Side-chain replacements in a nanobody against flagellar protein FliT

The nanobody covers a mostly helical surface of the flagellar protein FliT. One helical stretch presents lysines, glutamines and a small nonpolar patch, while another leads into a loop bearing a tryptophan and a glutamate. Nothing here has been assayed: all structures and effects on binding are a model's predictions.

Target sequence: MNNYYHEKLNKQRIQILEGMLQRLNSWDETLSQAELIFKENKLQIAELEKMGFSVNKLGQTDRKLVKQIIAIYQQMLTKIQHDKAETKRQVLELTYSRGAMKAYLDRERRRSLIDFDF

Starting nanobody: EVQLVESGGGLVQPGGSLTLSCAASGSTFDVLTMAWYRQAPGKKRELVAGITMDGRTKYMDSVKGRFTISRDNAKNSVYLQMNSLRAEDTAVYYCAANYLERYTNFNYWGQGTLVTVSS

A model of the two together, with the target as the first chain:
Amino acid sequence: MNNYYHEKLNKQRIQILEGMLQRLNSWDETLSQAELIFKENKLQIAELEKMGFSVNKLGQTDRKLVKQIIAIYQQMLTKIQHDKAETKRQVLELTYSRGAMKAYLDRERRRSLIDFDF
Amino acid sequence: EVQLVESGGGLVQPGGSLTLSCAASGSTFDVLTMAWYRQAPGKKRELVAGITMDGRTKYMDSVKGRFTISRDNAKNSVYLQMNSLRAEDTAVYYCAANYLERYTNFNYWGQGTLVTVSS
């Protein structure tokens, strides 16, 4: 019970990650929808950054969710670049979102000794 | 990059059994959705079975009760146990992988393994 505040933040964090994942999984493989998805998820990443420095550590569920999100971003980046229907800004935004999630996870990895290979 | 290598295909009599295996490279197997597809001569490639990262499965109607898909994350492998094989199961079987949780537009494919069901 003395960690109620941190458990509440952890639950909120998982809900944000799950929402981001659901949004990514809704991708129709068009660049225009990818832009909308990344714009909304960028707001969610900012919210996670505000929450990510709490005393709570990522559980195994959080780490797996972030790993999924990073892998999907990489797959989307590869697909968009392959389709050659990209603008430089949209490719950079995808690369930024992947990097931001990796940076968030890397800060938690130092606490949890998790190694991600992406 | 994910590389997929199928094995276990061969010639089998109707009513027989085979197990197909697919080994995946890399450290991301545990977040992949995996599937088996098949393509018979002159026909379109069709989904046979799929399994999500958390173990939920899907089967085409004609193989339900005869085929079982499974995964082993420790071995980076997905399996297709095929029982009660029929002539119409003759096809090249392909392993496919996707980070998106869907059974369409798979990004990664193996080379295929031939299964022939013949008396």
């Amino acid at each position: 019970m003395n960690n109620y505040y941190h458990e509440k933040l952890n639950k909120q964090r998982i809900q944000i990650l799950e929402g981001m994942l659901q949004r990514l999984n809704s991708w129709d493989e068009t660049l225009s929808q990818a832009e909308l998805i990344f714009k909304e998820n960028k707001l969610q990443i900012a919210e996670l950054e505000k929450m990510g420095f709490s005393v709570n550590k990522l559980g195994q569920t959080d780490r797996k969710l972030v790993k999924q999100i990073i892998a999907i971003y990489q797959q989307m980046l590869t697909k968009i670049q392959h389709d050659k229907a990209e603008t430089k800004r949209q490719v950079l935004e995808l690369t930024y979102s992947r990097g931001a999630m990796k940076a968030y996870l890397d800060r938690e990895r130092r606490r949890s000794l998790i190694d991600f290979d992406f | 990059e994910v590389q997929l290598v199928e094995s276990g295909g061969g010639l089998v009599q109707p009513g027989g059994s085979l197990t197909l295996s697919c080994a995946a490279s890399g450290s991301t197997f545990d977040v992949l959705t995996m599937a088996w597809y098949r393509q018979a001569p002159g026909k379109k490639r069709e989904l046979v079975a799929g399994i999500t990262m958390d173990g939920r499965t899907k089967y085409m109607d004609s193989v339900k009760g005869r085929f079982t898909i499974s995964r082993d994350n420790a071995k980076n492998s997905v399996y297709l146990q095929m029982n009660s094989l029929r002539a119409e199961d003759t096809a090249v079987y392909y392993c496919a992988a996707n980070y998106l949780e869907r059974y369409t537009n798979f990004n990664y494919w193996g080379q295929g393994t031939l299964v022939t069901v013949s008396s």

Numbering is sequential along each chain and follows no antibody scheme. FliT residues are always marked as the target's, and all others belong to the nanobody, whose binding loops are CDR1, CDR2 and CDR3. Each variant is made from and compared with the incumbent, the best design so far.

What happens when D30R reverses a charge in CDR1?

Result: The variant ranks far worse than the start. D30 forms a salt bridge with target K67, whereas the arginine variant cannot be placed reliably on FliT. Trading an attraction for two neighbouring positive charges is the likely cost.

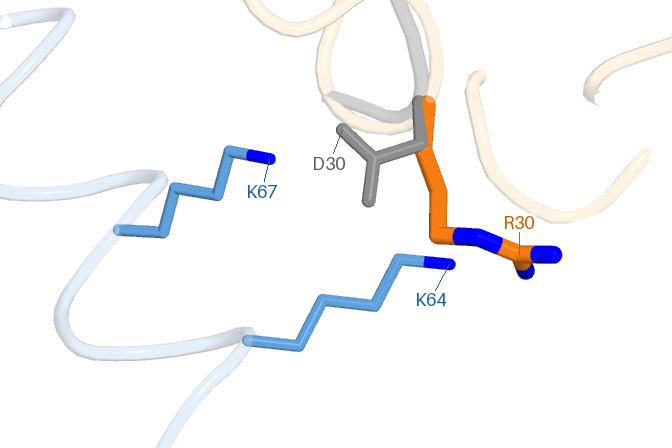
D30R is overlaid on the earlier pose, with the old side chain gray, the new one orange and target K64 and K67 blue. Throughout, dashed lines are the polar contacts of just the one model drawn; a bond that most other predictions lack is treated as absent in the text.

How does R102P, in CDR3, fare?

Result: The calculation strongly disfavors it. R102 hydrogen-bonds to the backbone of target N25 and W27 and makes a salt bridge with target E29. Proline has neither the reach nor the charge for this work, which may be why no dependable binding arrangement emerges.

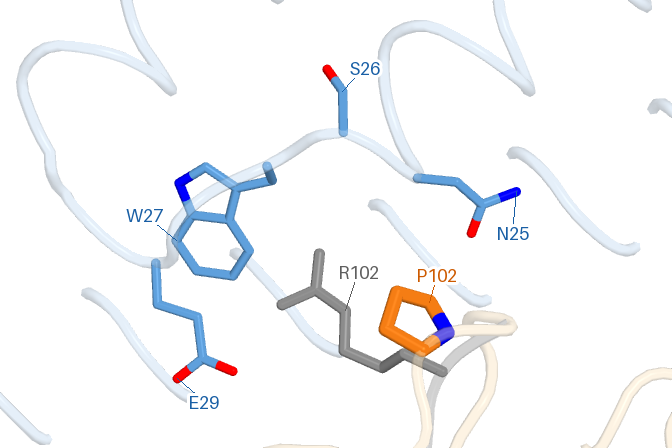
R102P is laid onto the earlier pose beside target N25, S26, W27 and E29.

What does the same residue do one position earlier, as E101P?

Result: It also ranks far worse. The backbone of E101 hydrogen-bonds to target N25, and with proline the position of the nanobody becomes uncertain. A backbone contact can still depend on the residue: proline lacks an amide hydrogen and restricts the chain, so it may distort the loop.

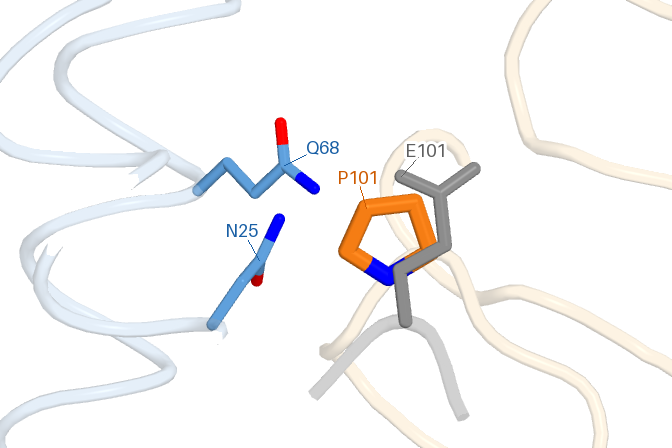
E101P is shown with target N25 and Q68.

Where does Y99D, an acid in place of a CDR3 aromatic, rank?

Result: Far below the incumbent. Y99 lies against target A71, I72 and Q75, and its backbone hydrogen-bonds to that glutamine. The variant yields no trustworthy complex. A short, charged aspartate is probably poor cover for this largely nonpolar patch.

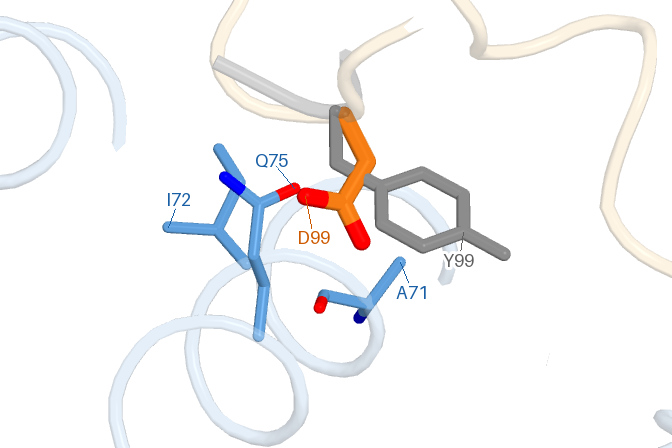
Y99D is superimposed on the earlier pose near target A71, I72 and Q75.

And if the neighbouring leucine becomes aromatic, with L100Y?

Result: The variant ranks worse. L100 nestles against target W27 and I72, both hydrophobic. Tyrosine adds bulk and a polar hydroxyl that may fit badly here, though the modelled complex is too uncertain to assign it contacts.

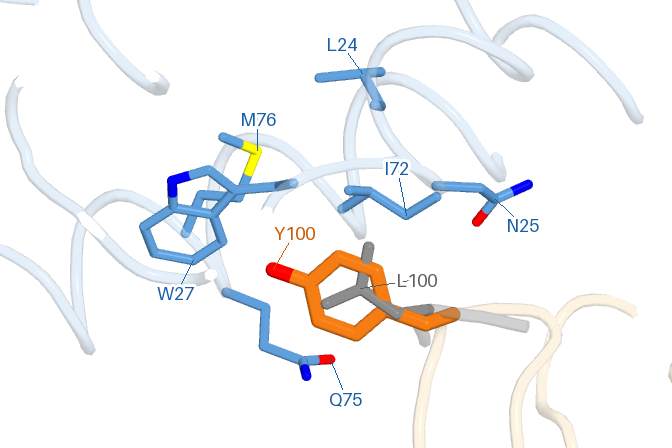
L100Y appears among target L24, N25, W27, I72, Q75 and M76.

What comes of a tyrosine farther along CDR3, N105Y?

Result: The ranking is about the same, and the start remains the incumbent. N105 both touches and hydrogen-bonds to target E29. Tyrosine keeps the touch without the bond, and R102 loses its bond to the backbone of target N25. Either these bonds matter little or the ring's packing offsets them.

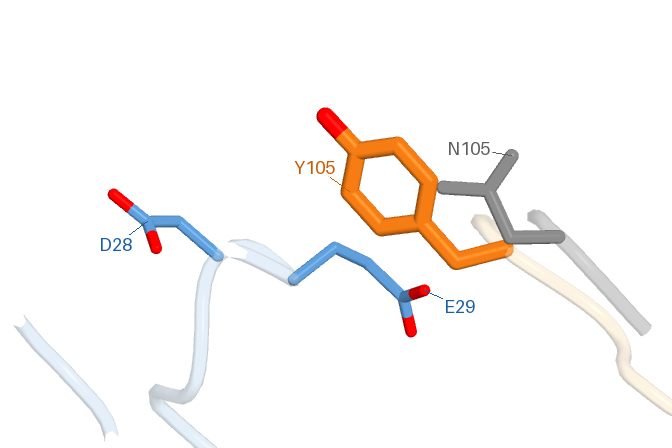
N105Y is drawn beside target D28 and E29.

How does the calculation treat N98H, near the beginning of CDR3?

Result: It is heavily disfavored. N98 hydrogen-bonds to target Q75, and the histidine variant finds no convincing placement. Histidine can form hydrogen bonds too, so the size and geometry of the small amide seem to count.

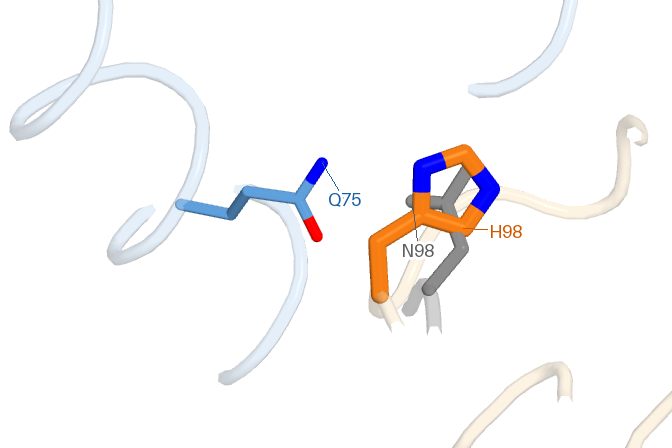
N98H is shown next to target Q75.

What if one ring replaces another, with Y99H?

Result: This ranks far worse. Tyrosine's packing against target A71, I72 and Q75 gives way to a complex that cannot be modelled with confidence. Histidine is smaller and more polar, so both it and aspartate suggest that this position needs a broad, mostly nonpolar face.

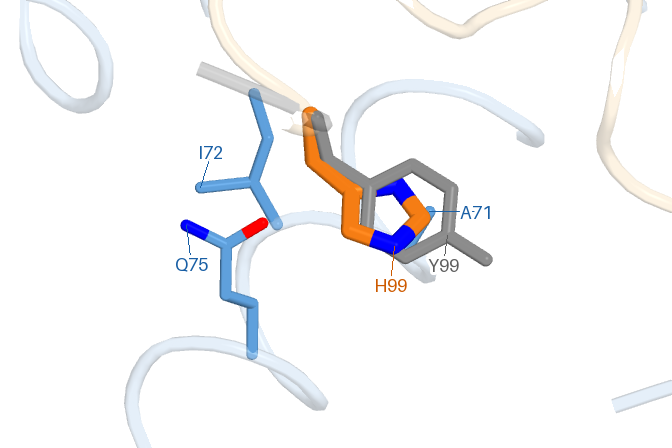
Y99H is overlaid on the earlier pose with target A71, I72 and Q75.

Back in CDR1, what is the effect of S27Y?

Result: The design falls far down the ranking. S27 hydrogen-bonds to target K67 through its backbone, which tyrosine could in principle also do, yet the variant has no reliable docking position. The contacts do not explain this, although a large ring might reshape the loop.

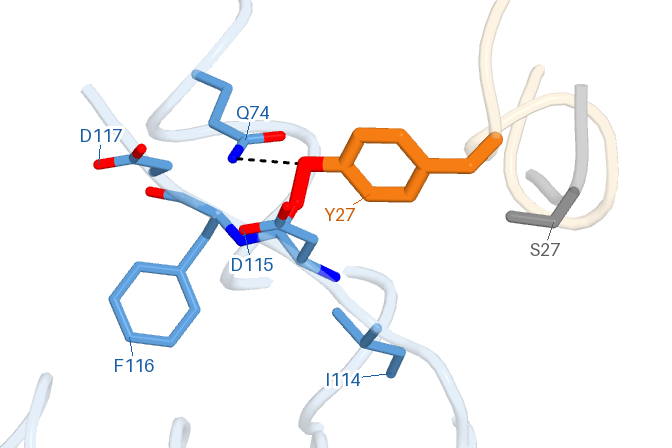
S27Y is drawn with target Q74, I114, D115, F116 and D117.

How does a positive charge in the middle of CDR3, L100R, compare?

Result: It ranks far worse. Leucine's contact with target W27 and I72 has no clear successor, since the variant's placement is doubtful. Burying a charge against these hydrophobic side chains would probably cost arginine its surrounding water for little return.

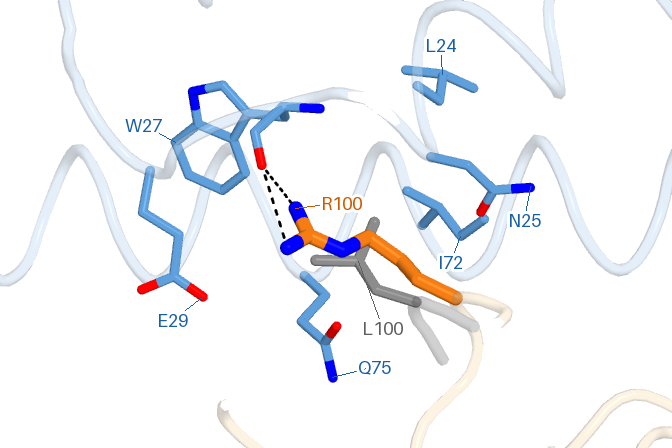
L100R appears among target L24, N25, W27, E29, I72 and Q75.

What does T28F do in CDR1?

Result: It ranks better and becomes the incumbent. Threonine only grazes target K67, while phenylalanine rests on both target K67 and A71. A lysine's hydrocarbon stem and an alanine's methyl group make a suitable bed for a ring. That packing apparently outweighs the hydrogen bonds lost between the S27 backbone and target K67, and between R102 and the backbone of target N25.

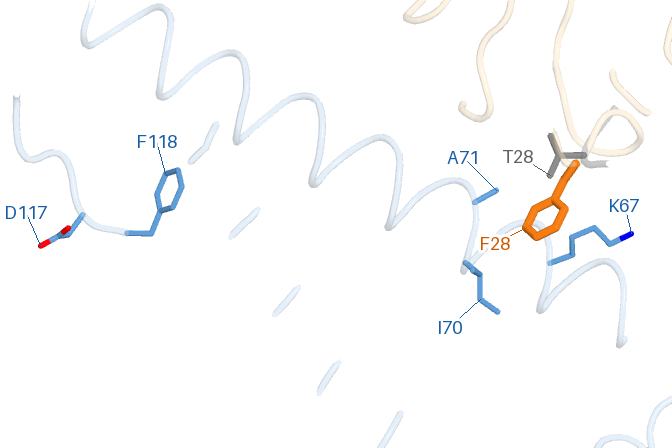
T28F is shown with target K67, I70, A71, D117 and F118.

With F28 carried forward, how does N107R fare late in CDR3?

Result: It ranks about level and is not kept. Arginine leans on target Q75 just as asparagine does in the incumbent, and R102 regains its bond to the backbone of target N25. The added length and charge find no new partner, which may explain the tie.

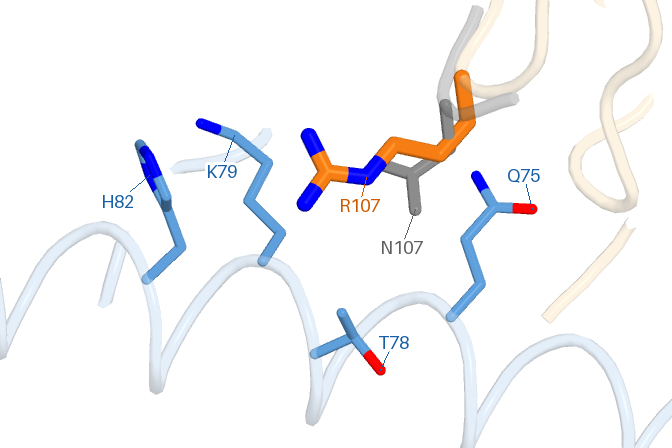
N107R is drawn near target Q75, T78, K79 and H82.

What follows from shortening a polar CDR3 side chain, with N105S?

Result: The calculation favors it, and S105 joins F28 in the incumbent. In the F28 design, N105 touches target E29 but no longer hydrogen-bonds to it. Serine does both, plausibly because its short hydroxyl side chain is well placed to meet the carboxylate.

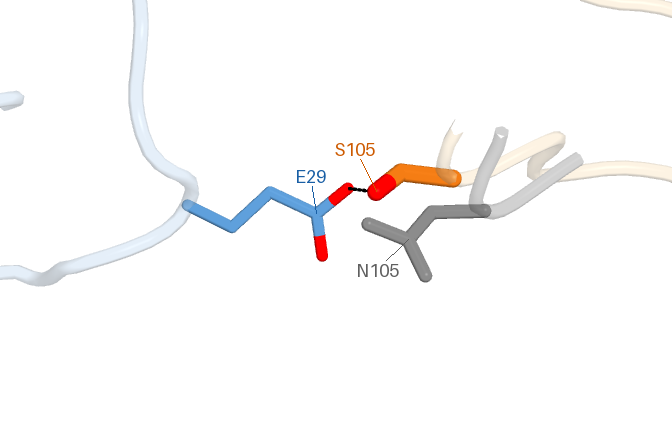
N105S is shown beside target E29.

Where does Y108H, at the end of CDR3, land?

Result: It ranks worse. Y108 packs against target Q75, which histidine scarcely reaches. The smaller ring presumably leaves this part of the helix less well covered.

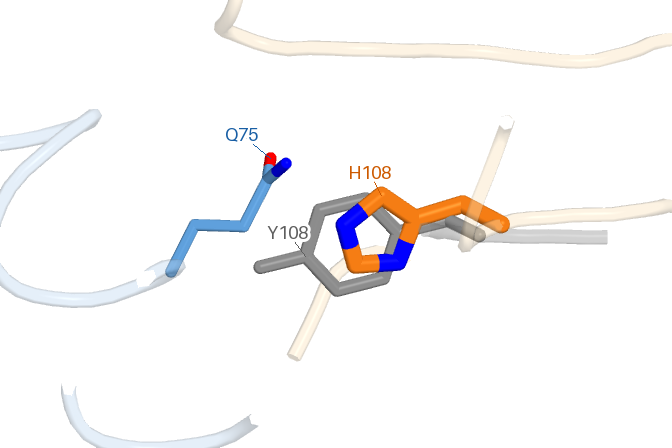
Y108H is pictured with target Q75.

What happens when N107A trims a side chain to a methyl group?

Result: The variant ranks better, so A107 is carried forward with F28 and S105. Alanine keeps asparagine's contact with target Q75, while L100 stops touching target N25. No new contact accounts for the gain. Since arginine is neutral here, a compact nonpolar group may simply sit more easily against the helix.

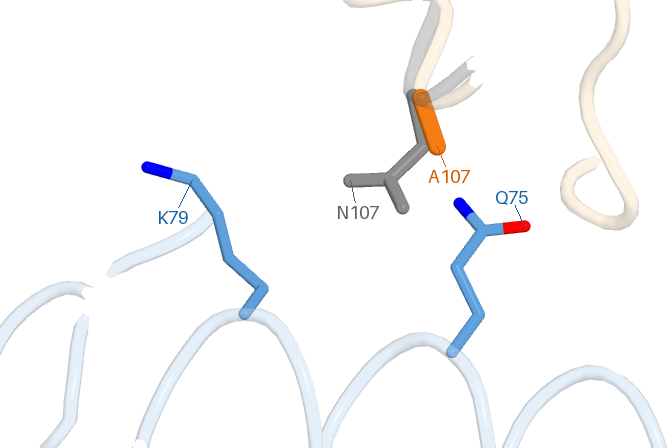
N107A is drawn with target Q75 and K79.

How does a ring without a hydroxyl, L100F, compare with leucine?

Result: It is disfavored. In the incumbent, L100 packs only against target I72, whereas phenylalanine reaches target N25, W27, I72, Q75 and M76, and R102 recovers its bond to the backbone of target N25. However, F28 leaves target A71 and E101 loses a hydrogen bond to target N25. The ring seems to win its contacts by shifting the rest of the interface.

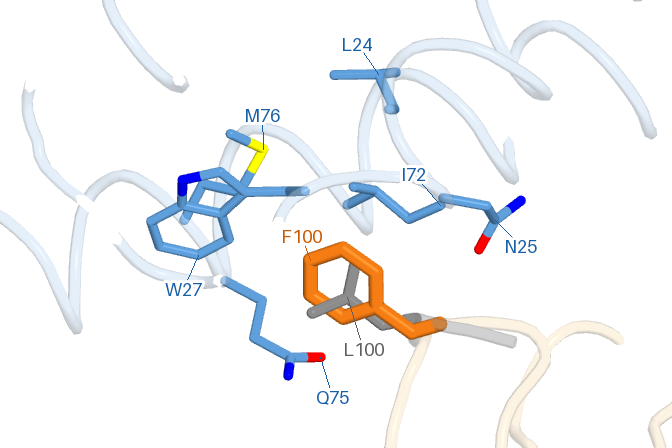
L100F is shown, with the old binder laid onto the new pose, among target L24, N25, W27, I72, Q75 and M76.

What does the calculation make of S105R?

Result: It ranks worse, and serine stays. The hydrogen bond from S105 to target E29 is exchanged for packing and a salt bridge with the same residue. R102 already pairs with that glutamate, so another long, flexible cation may add too little to pay for holding it in place.

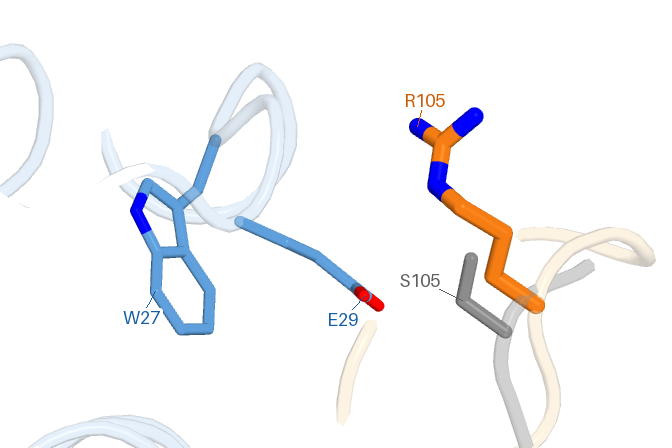
S105R appears beside target W27 and E29.

And what of a smaller aliphatic side chain, L100V?

Result: The calculation strongly disfavors it. Leucine reaches target I72, but the valine variant settles into no credible pose. Valine is shorter and branches closer to the backbone, so it may fall short of that contact. Taken with tyrosine, arginine and phenylalanine, it suggests that shape matters here as well as hydrophobicity.

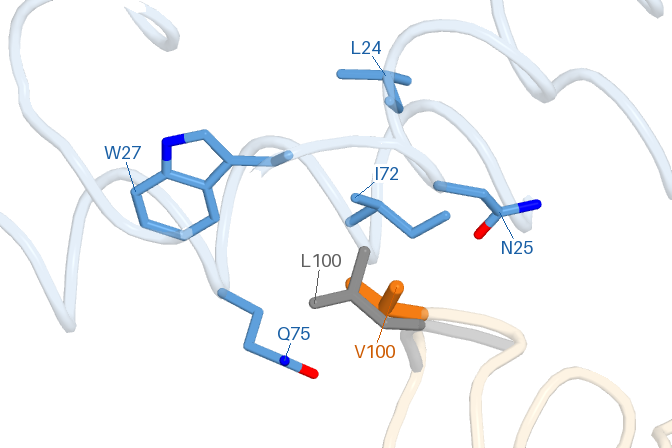
L100V is drawn among target L24, N25, W27, I72 and Q75.

The best design of the series is T28F/N105S/N107A. It ranks far better than the start, and its interface is predicted with moderate confidence.

Its sequence: EVQLVESGGGLVQPGGSLTLSCAASGSFFDVLTMAWYRQAPGKKRELVAGITMDGRTKYMDSVKGRFTISRDNAKNSVYLQMNSLRAEDTAVYYCAANYLERYTSFAYWGQGTLVTVSS

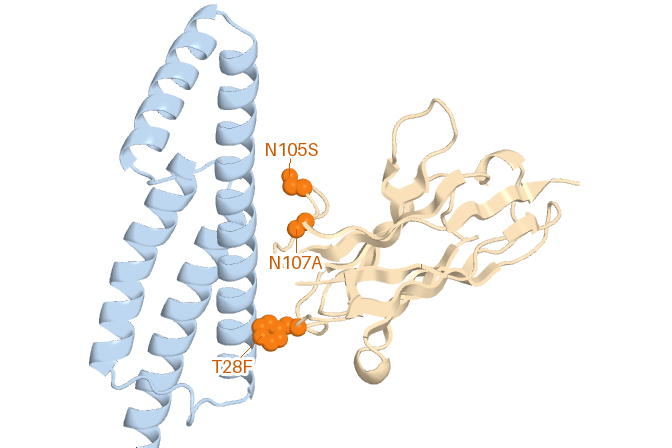
The whole final complex shows FliT in pale blue and the nanobody in pale orange, with the T28F/N105S/N107A side chains as orange spheres.

The predictions favor a binder that covers the helix from target K64 to Q75 with well-fitted, mostly nonpolar side chains: phenylalanine at 28 on target K67 and A71, tyrosine at 99 across target A71, I72 and Q75, and leucine at 100 on target I72. Around target Q75 they prefer a hydrogen-bonding asparagine at 98, a small alanine at 107 and a tyrosine at 108. V31 and M53 pack near target K64 and Q68, and D54 pairs with target K64, but no variant tests these positions.

Among the polar contacts, the predictions favor an acid at 30 for target K67, glutamate at 101 for target N25 and Q68, arginine at 102 for target E29 and the backbone of target W27, and a short hydrogen-bond donor at 105 for target E29. They disfavor charge reversal at 30, proline at 101 or 102, tyrosine at 27, histidine at 98, smaller polar residues at 99 or 108, arginine in place of serine at 105, and every tested departure from leucine at 100. An extra contact or salt bridge does not by itself earn a better rank, so judge each replacement by how the whole predicted interface responds.